# Reading a nanobody interface with a DUF559 domain-containing protein

The starting design is a 126-residue nanobody (VHH) facing a DUF559 domain-containing protein. All structures and outcomes here are computed predictions, with no experimental affinity measurements behind them.

Target: MQRQWTRARQLRNASTDAERRLWYFLRRRQLAGHRFRRQYPLAGYIVDFICVPARLVIELDGGQHLDAIEYDERRSAALQREGYRVLRFWNDDVLLRTDDVMREIFRVLEEKSEA

Starting nanobody: QVQLVESGGGLVQAGGSLRLSCAVSGRSISHLYSGWFRQAPGKEREFVATINGRSGSTLYADSVKGRFTISRDTAKNMVFLQMNSLKIEDTALYYCAVAIAKLVGGLGSESGYSYWGQGTQVTVSS

Folding the sequences together gives this model.
Amino acid sequence: MQRQWTRARQLRNASTDAERRLWYFLRRRQLAGHRFRRQYPLAGYIVDFICVPARLVIELDGGQHLDAIEYDERRSAALQREGYRVLRFWNDDVLLRTDDVMREIFRVLEEKSEA
Amino acid sequence: QVQLVESGGGLVQAGGSLRLSCAVSGRSISHLYSGWFRQAPGKEREFVATINGRSGSTLYADSVKGRFTISRDTAKNMVFLQMNSLKIEDTALYYCAVAIAKLVGGLGSESGYSYWGQGTQVTVSS
């Protein structure tokens, strides 16, 4: 029991650490002047990060969503109906390969969102 | 930096088969979405297939379902496209592409991919 709780805490802490790390680089318009917000309510969900003018939602994934496939599909569809693109990164990429993550966010932000 | 090199293209008769390879360097494909696109002369580049390196889940364009199979070898860091029952309209320059993030609904479009190879030509003759 105690080892099970410790493992669950470690997974939650890594997710929290990834969120804090990414926010550090997104806040205060640091990425080419784009304004991000975190933990933002949209379409009945709370999204990890959002840039409203760019219509971009960023979501972090810890790999523990095996039982949530239908939820993820409904969530993504709801956000897309509001006109948002949804970009998902793995937590370990945020923690270990942050420069790749920031470069990818910038690429998507600079791309025209017209479909 | 991620680099991609395609190979295996060539001339083949209609009904024949080819296997394309993509050697990926600079990053493990077990953490990437890896895909194939193609561009016929005078046309826009179009999606062919993609594979999620973490799960092995695949997605195919309707035009190639049942004929093409995408696969990967994580030990060799290579992505493959097995093309069977080739048709003249499959003639195109075939590109390998990878993404470090999932753009939801975008893995079937160019905008979902960050790094691209130079392409390998596939020509299907009658």

Numbering is sequential along each chain, rather than by an antibody scheme.

The binder's CDR3 lies along a target strand. K102 and V104 make backbone hydrogen bonds with target R88 and V86, while A101 and L103 rest against target L87. CDR3 also reaches a target helix, where I100 packs on D100 and E104, S114 hydrogen-bonds to E104, and S111 makes a backbone hydrogen bond to R107. In CDR1, R27 forms a salt bridge with target D100. In CDR2, R54 pairs with target D92 and D93 and lies against W90. Both arginines sit near the like-charged target R97.

Each design is built on, and compared with, the best so far, called the template.

## 1. N52S

Q: What happens when N52 in CDR2 becomes the smaller serine?

A: The modelled interface improves. N52 has no steady contact, whereas S52 hydrogen-bonds to D67 and packs on I69 in a target loop. Binder Y33 gains contacts with the same two residues, so the shorter side chain probably lets that loop settle closer. N52S enters the template.

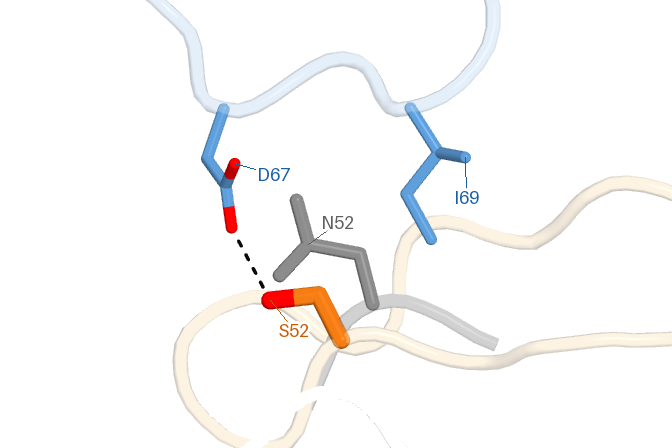
N52S with target D67 and I69; in close-ups the old side chain is gray, the new one orange and target residues blue. Only one of the repeated predictions is pictured each time, with dashes for its possible hydrogen bonds; the description keeps to bonds found in a majority of the models.

## 2. R54G, S57G, Y113F

Q: How do two CDR2 glycines fare alongside Y113F in CDR3?

A: The calculation disfavors them. G54 gives up the arginine's salt bridges to target D92 and D93 and its packing on W90. G57 loses a hydrogen bond to the target I69 backbone, while F113 gains a backbone bond to target R107. The CDR2 losses are the likely cost, though no mutation is isolated.

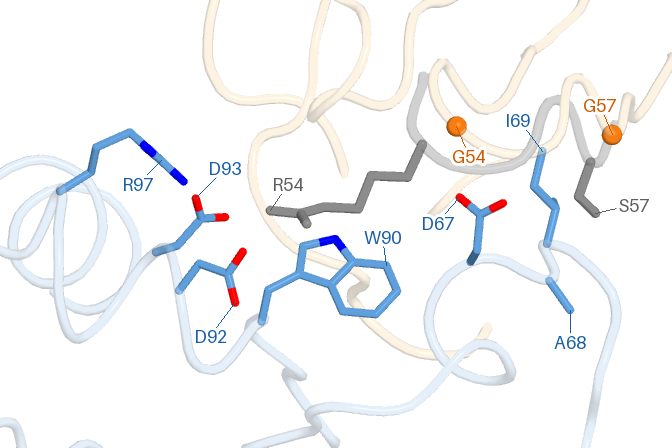
R54G and S57G with target D67, I69, W90, D92 and D93.

## 3. S111E

Q: What does a negative charge at CDR3 position 111 do?

A: The prediction is essentially unchanged, and the template stays. The glutamate keeps the backbone bond to target R107 and adds a salt bridge to target R85, but it also approaches the target's own E111. Attraction and repulsion may cancel.

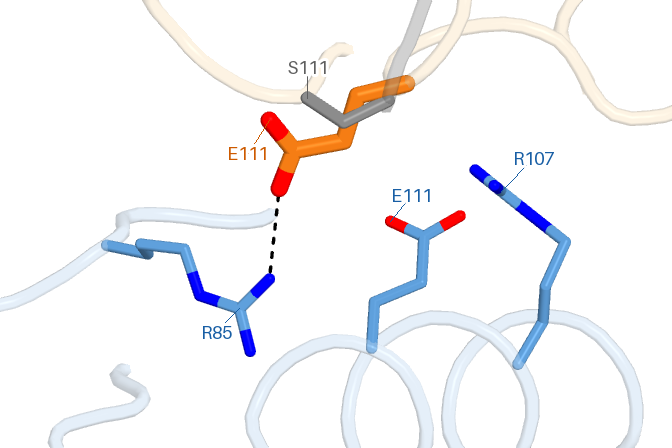
S111E with target R85, R107 and E111.

## 4. I29V

Q: Does trimming I29 in CDR1 to valine matter?

A: The calculation sees little difference. Neither side chain holds a target contact, and the gains and losses elsewhere appear to balance. I29 stays.

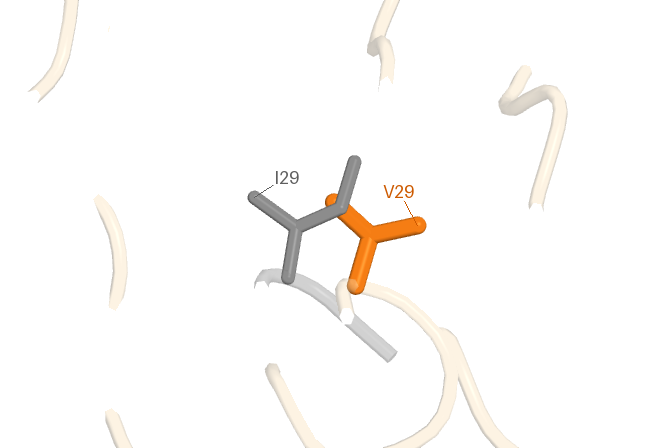
I29V, with no target residue close enough to draw.

## 5. S114H

Q: What follows from a histidine at CDR3 position 114?

A: It is expected to hurt. Serine hydrogen-bonds to target E104; histidine instead bonds to and packs on target R107. Neighboring binder Y115 also loses its bond to target R103, suggesting that the ring disturbs the fit along this helix.

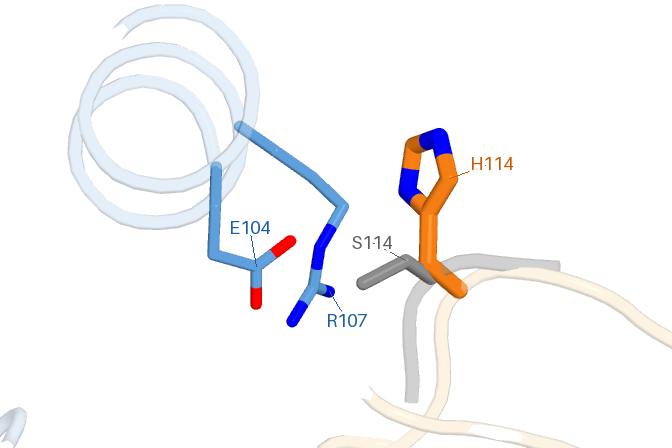
S114H with target E104 and R107.

## 6. R27Q, R54N, L103Y

Q: What if the CDR1 and CDR2 arginines become amides and CDR3's L103 becomes tyrosine?

A: The modelled interface deteriorates sharply, and the nanobody can no longer be placed reliably. In the template, the arginines pair with target D92, D93 and D100, and L103 rests on target L87. Neutral amides cannot form salt bridges, and tyrosine may crowd the strand, but these effects cannot be separated.

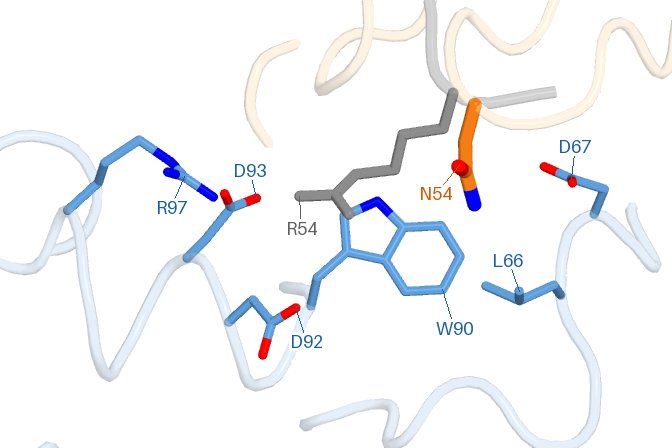
R54N with target D67, W90, D92, D93 and R97.

## 7. Y33V

Q: How does valine compare with Y33 in CDR1?

A: It is expected to hurt greatly, leaving no dependable pose. Y33 hydrogen-bonds to target D67 and packs on both D67 and I69. Valine has neither the hydroxyl nor the reach, and because it is the only mutation, the result points to Y33 as an anchor.

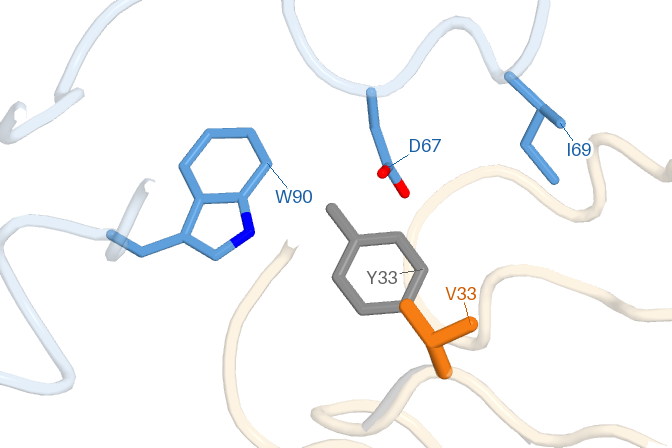
Y33V with target D67, I69 and W90.

## 8. L59I, Y113D, Y115W

Q: What comes of L59I in CDR2 with Y113D and Y115W in CDR3?

A: The design is far inferior by the score, and its placement is uncertain. In the template, L59 packs on target I69 and E70, Y113 grazes target R107, and Y115 hydrogen-bonds to target R103. Altered branching, a new charge or a larger ring could each be responsible.

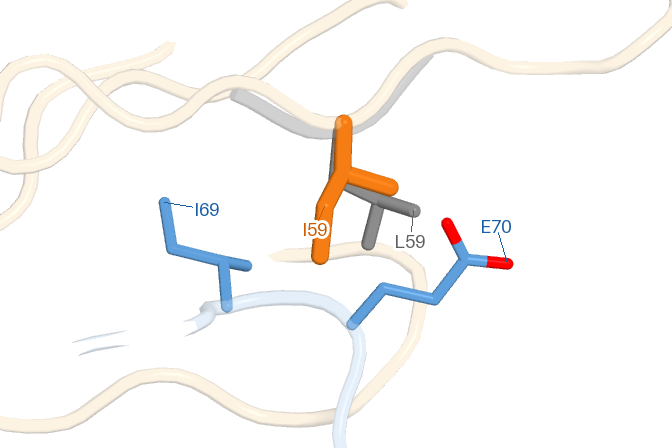
L59I, laid onto the earlier design's pose, with target I69 and E70.

## 9. R27D, H31D, S111E

Q: What happens with two aspartates in CDR1 and a glutamate in CDR3?

A: They are expected to reduce affinity. Both aspartates form salt bridges with target R97, but D27 now sits near target D100 and D31 near target D93. The arginine's bridges to those acids are gone, and binder E111 approaches target E111 without pairing with R85. Courting one positive residue among several negative ones seems a poor trade.

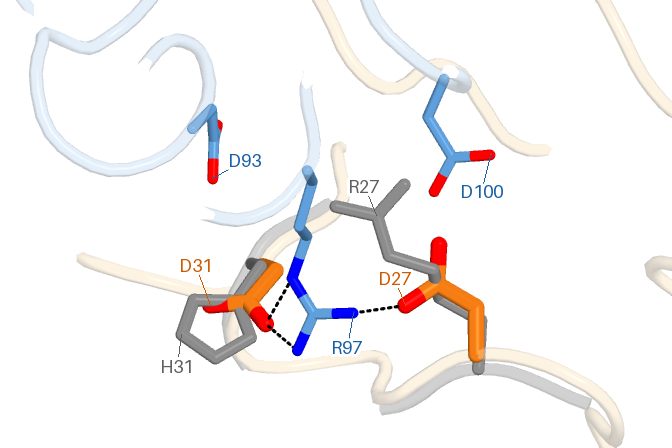
R27D and H31D with target D93, R97 and D100.

## 10. G106K

Q: What does lysine do in place of G106 in CDR3?

A: It is expected to enhance affinity. Neither residue makes a steady target contact, and binder K102 loses its packing on target I69, so the contacts do not explain the gain. G106K joins N52S in the template.

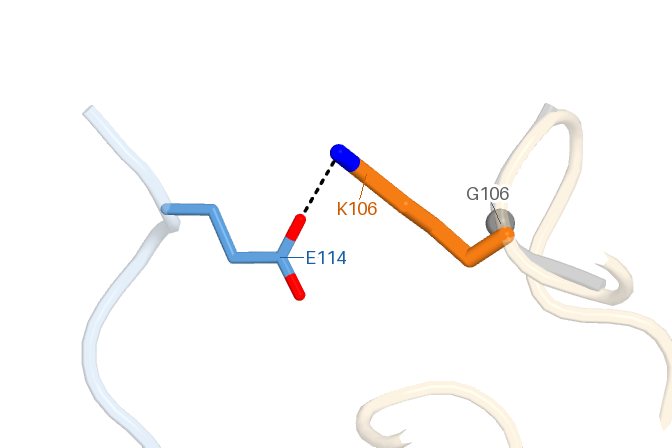
G106K with target E114.

## 11. S28T

Q: Does an extra methyl group at CDR1 position 28 register?

A: The modelled interface is about as good as before. Neither serine nor threonine engages the target steadily, and the template keeps S28.

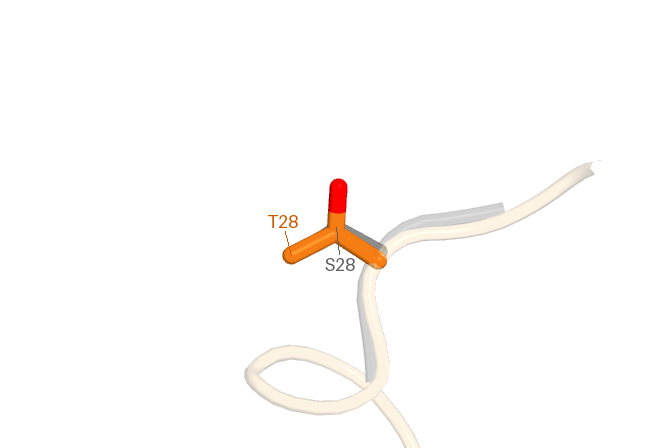
S28T, with no target residue near enough to show.

## 12. R27N, V104L, S111K

Q: How does R27N in CDR1 combine with V104L and S111K in CDR3?

A: The combination is disfavored by the calculation. N27 makes a hydrogen bond to target D100 where arginine made a salt bridge, and no longer packs on target R97. L104 keeps valine's contacts and adds packing on target S76, while K111 keeps the backbone bond to target R107. Losing the arginine is a plausible cause, but it is not tested alone.

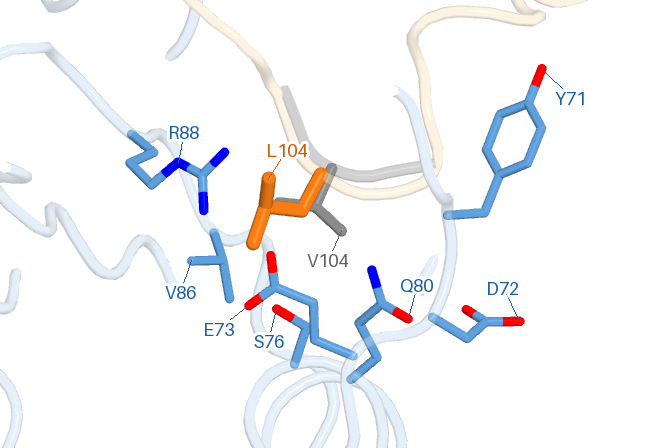
V104L with target S76, Q80, V86 and R88.

## 13. R27I, L103F, G105R

Q: What about isoleucine at CDR1 position 27, with L103F and G105R in CDR3?

A: The design is strongly disfavored, with no trustworthy pose. Isoleucine cannot replace R27's salt bridge to target D100. L103 packs on target L87 and G105 has no steady contact, so enlarging both might crowd the strand pairing, although that is conjecture.

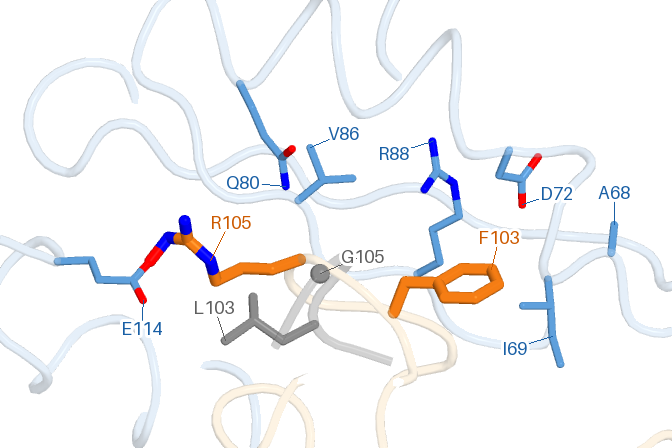
L103F and G105R with target I69, Q80, V86 and R88.

## 14. I29V

Q: How does I29V in CDR1 behave now that the template carries K106?

A: The outcome is again neutral, and I29 stays. Position 29 still has no steady contact. Binder R27 and K102 gain salt bridges to target D93 and D67, and H31 slips off target R97, so contacts can shift without a predicted benefit.

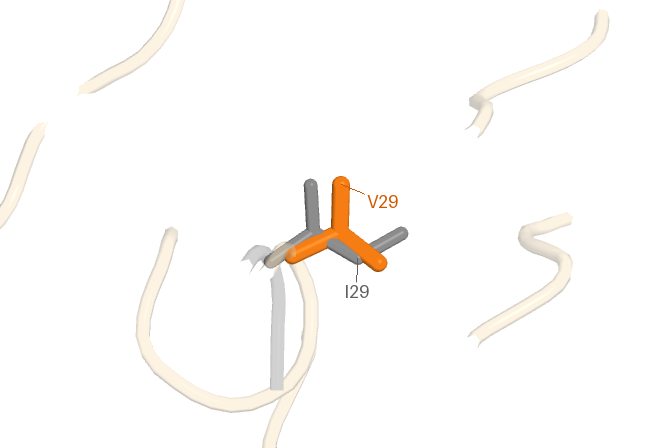
I29V, with no target residue within drawing range.

## 15. Y115H

Q: What if Y115 in CDR3 becomes histidine?

A: The calculation rates the two about equally, and Y115 stays. The hydrogen bond to target R103 disappears, as does the one from binder S114 to target E104. Losing these bonds therefore may not be the whole explanation for S114H.

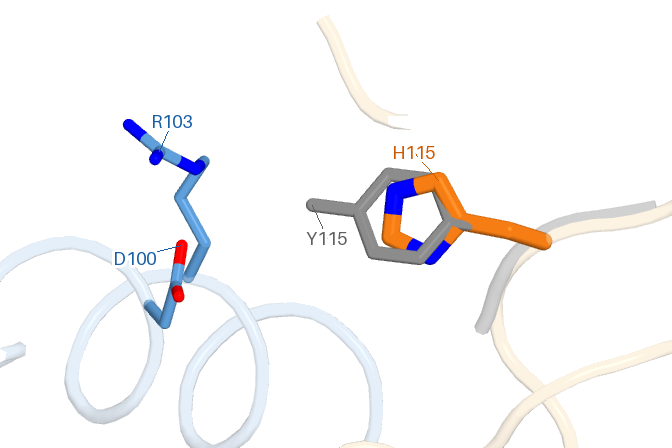
Y115H with target D100 and R103.

## 16. S52N

Q: What happens when CDR2 position 52 returns to asparagine?

A: The modelled interface deteriorates. The serine's contacts with target D67 and I69 vanish, along with binder Y33's hydrogen bond to D67. This mirrors design 1 and supports the idea that serine helps seat the loop.

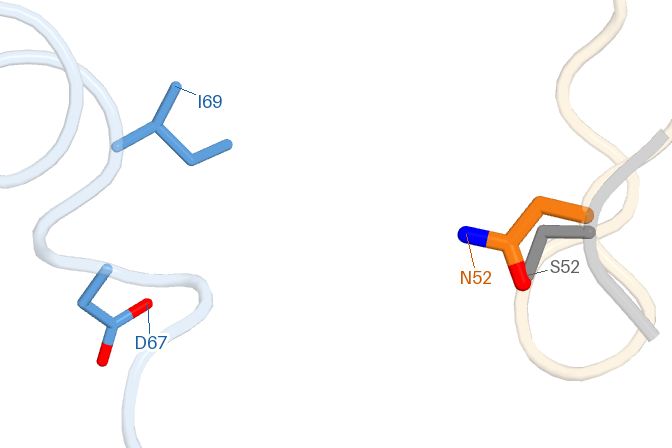
S52N with target D67 and I69.

## 17. H31W, L107Y, G112N

Q: How do H31W in CDR1 and L107Y and G112N in CDR3 fare together?

A: They are expected to reduce affinity greatly. Position 31 trades packing on target R97 for target W90, Y107 rests on target I69 as leucine does, and N112 only brushes the target helix. Binder R54 loses its salt bridges to target D92 and D93. The tryptophan may displace it, though three mutations leave the cause open.

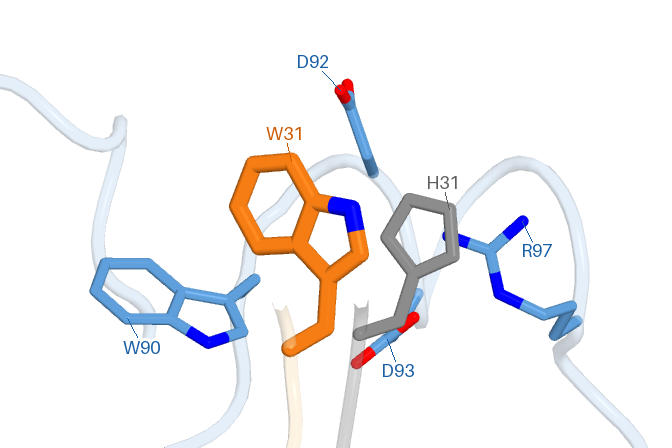
H31W with target W90, D92, D93 and R97.

## 18. S28T, H31T, S111E

Q: What do two CDR1 threonines do together with S111E in CDR3?

A: The design is superior by the score and becomes the template. T28 has no steady contact, and T31 only grazes target D93 and R97, where histidine packed on R97. Binder R27 gains a salt bridge to target D93, and binder E111 pairs with target R85 while keeping its backbone bond to target R107. S28T and S111E were each neutral alone, but H31T is never isolated, so the credit belongs to the combination.

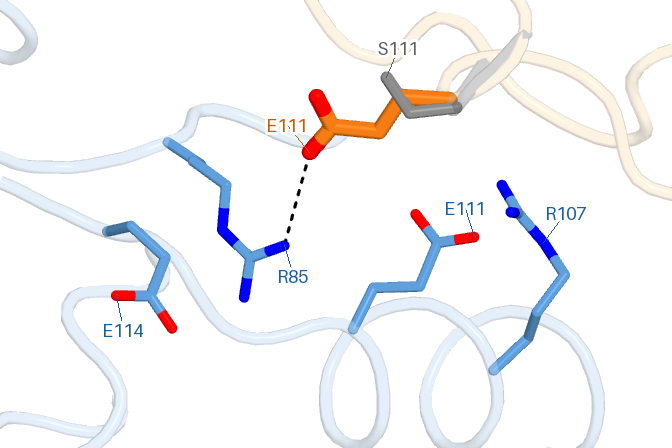
S111E with target R85, R107, E111 and E114.

## What the predictions favor

The best design carries S28T, H31T, N52S, G106K and S111E. It is predicted to be far superior to the start, with a confidently modelled interface.

Best nanobody: QVQLVESGGGLVQAGGSLRLSCAVSGRTISTLYSGWFRQAPGKEREFVATISGRSGSTLYADSVKGRFTISRDTAKNMVFLQMNSLKIEDTALYYCAVAIAKLVGKLGSEEGYSYWGQGTQVTVSS

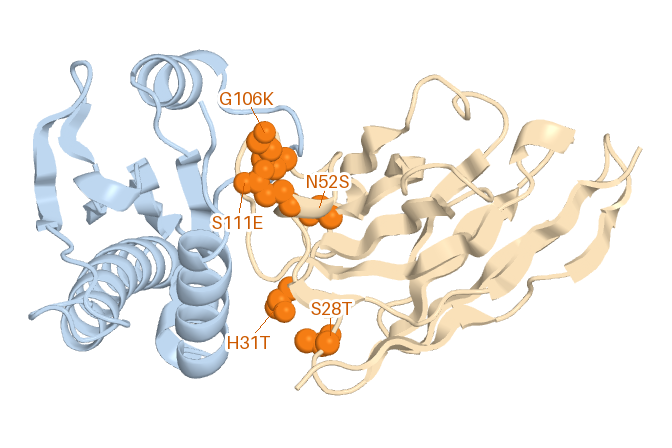
The final complex, target pale blue and binder pale orange, with side chains that differ from the start as orange spheres.

At the target's D67–I69 loop, the predictions favor a hydrogen-bonding aromatic at binder position 33 and a small serine at 52. Single mutations support both choices.

At target D92, D93 and D100, they favor long, positive side chains, supplied by binder R27 and R54. Every design replacing either fares worse, though always with other mutations present.

Along the target strand, the best design keeps the backbone pairing of binder K102 and V104, with modestly sized hydrophobic side chains at 101, 103 and 104. Serine is preferred to histidine at binder 114, and lysine to glycine at 106, the latter for unexplained reasons. Glutamate at binder 111 can pair with target R85 but brings no predicted gain alone.

The predictions advise against valine at binder 33 and asparagine at 52. Less certainly, they also disfavor acids at 27 and 31 and bulky rings at 31 or 103.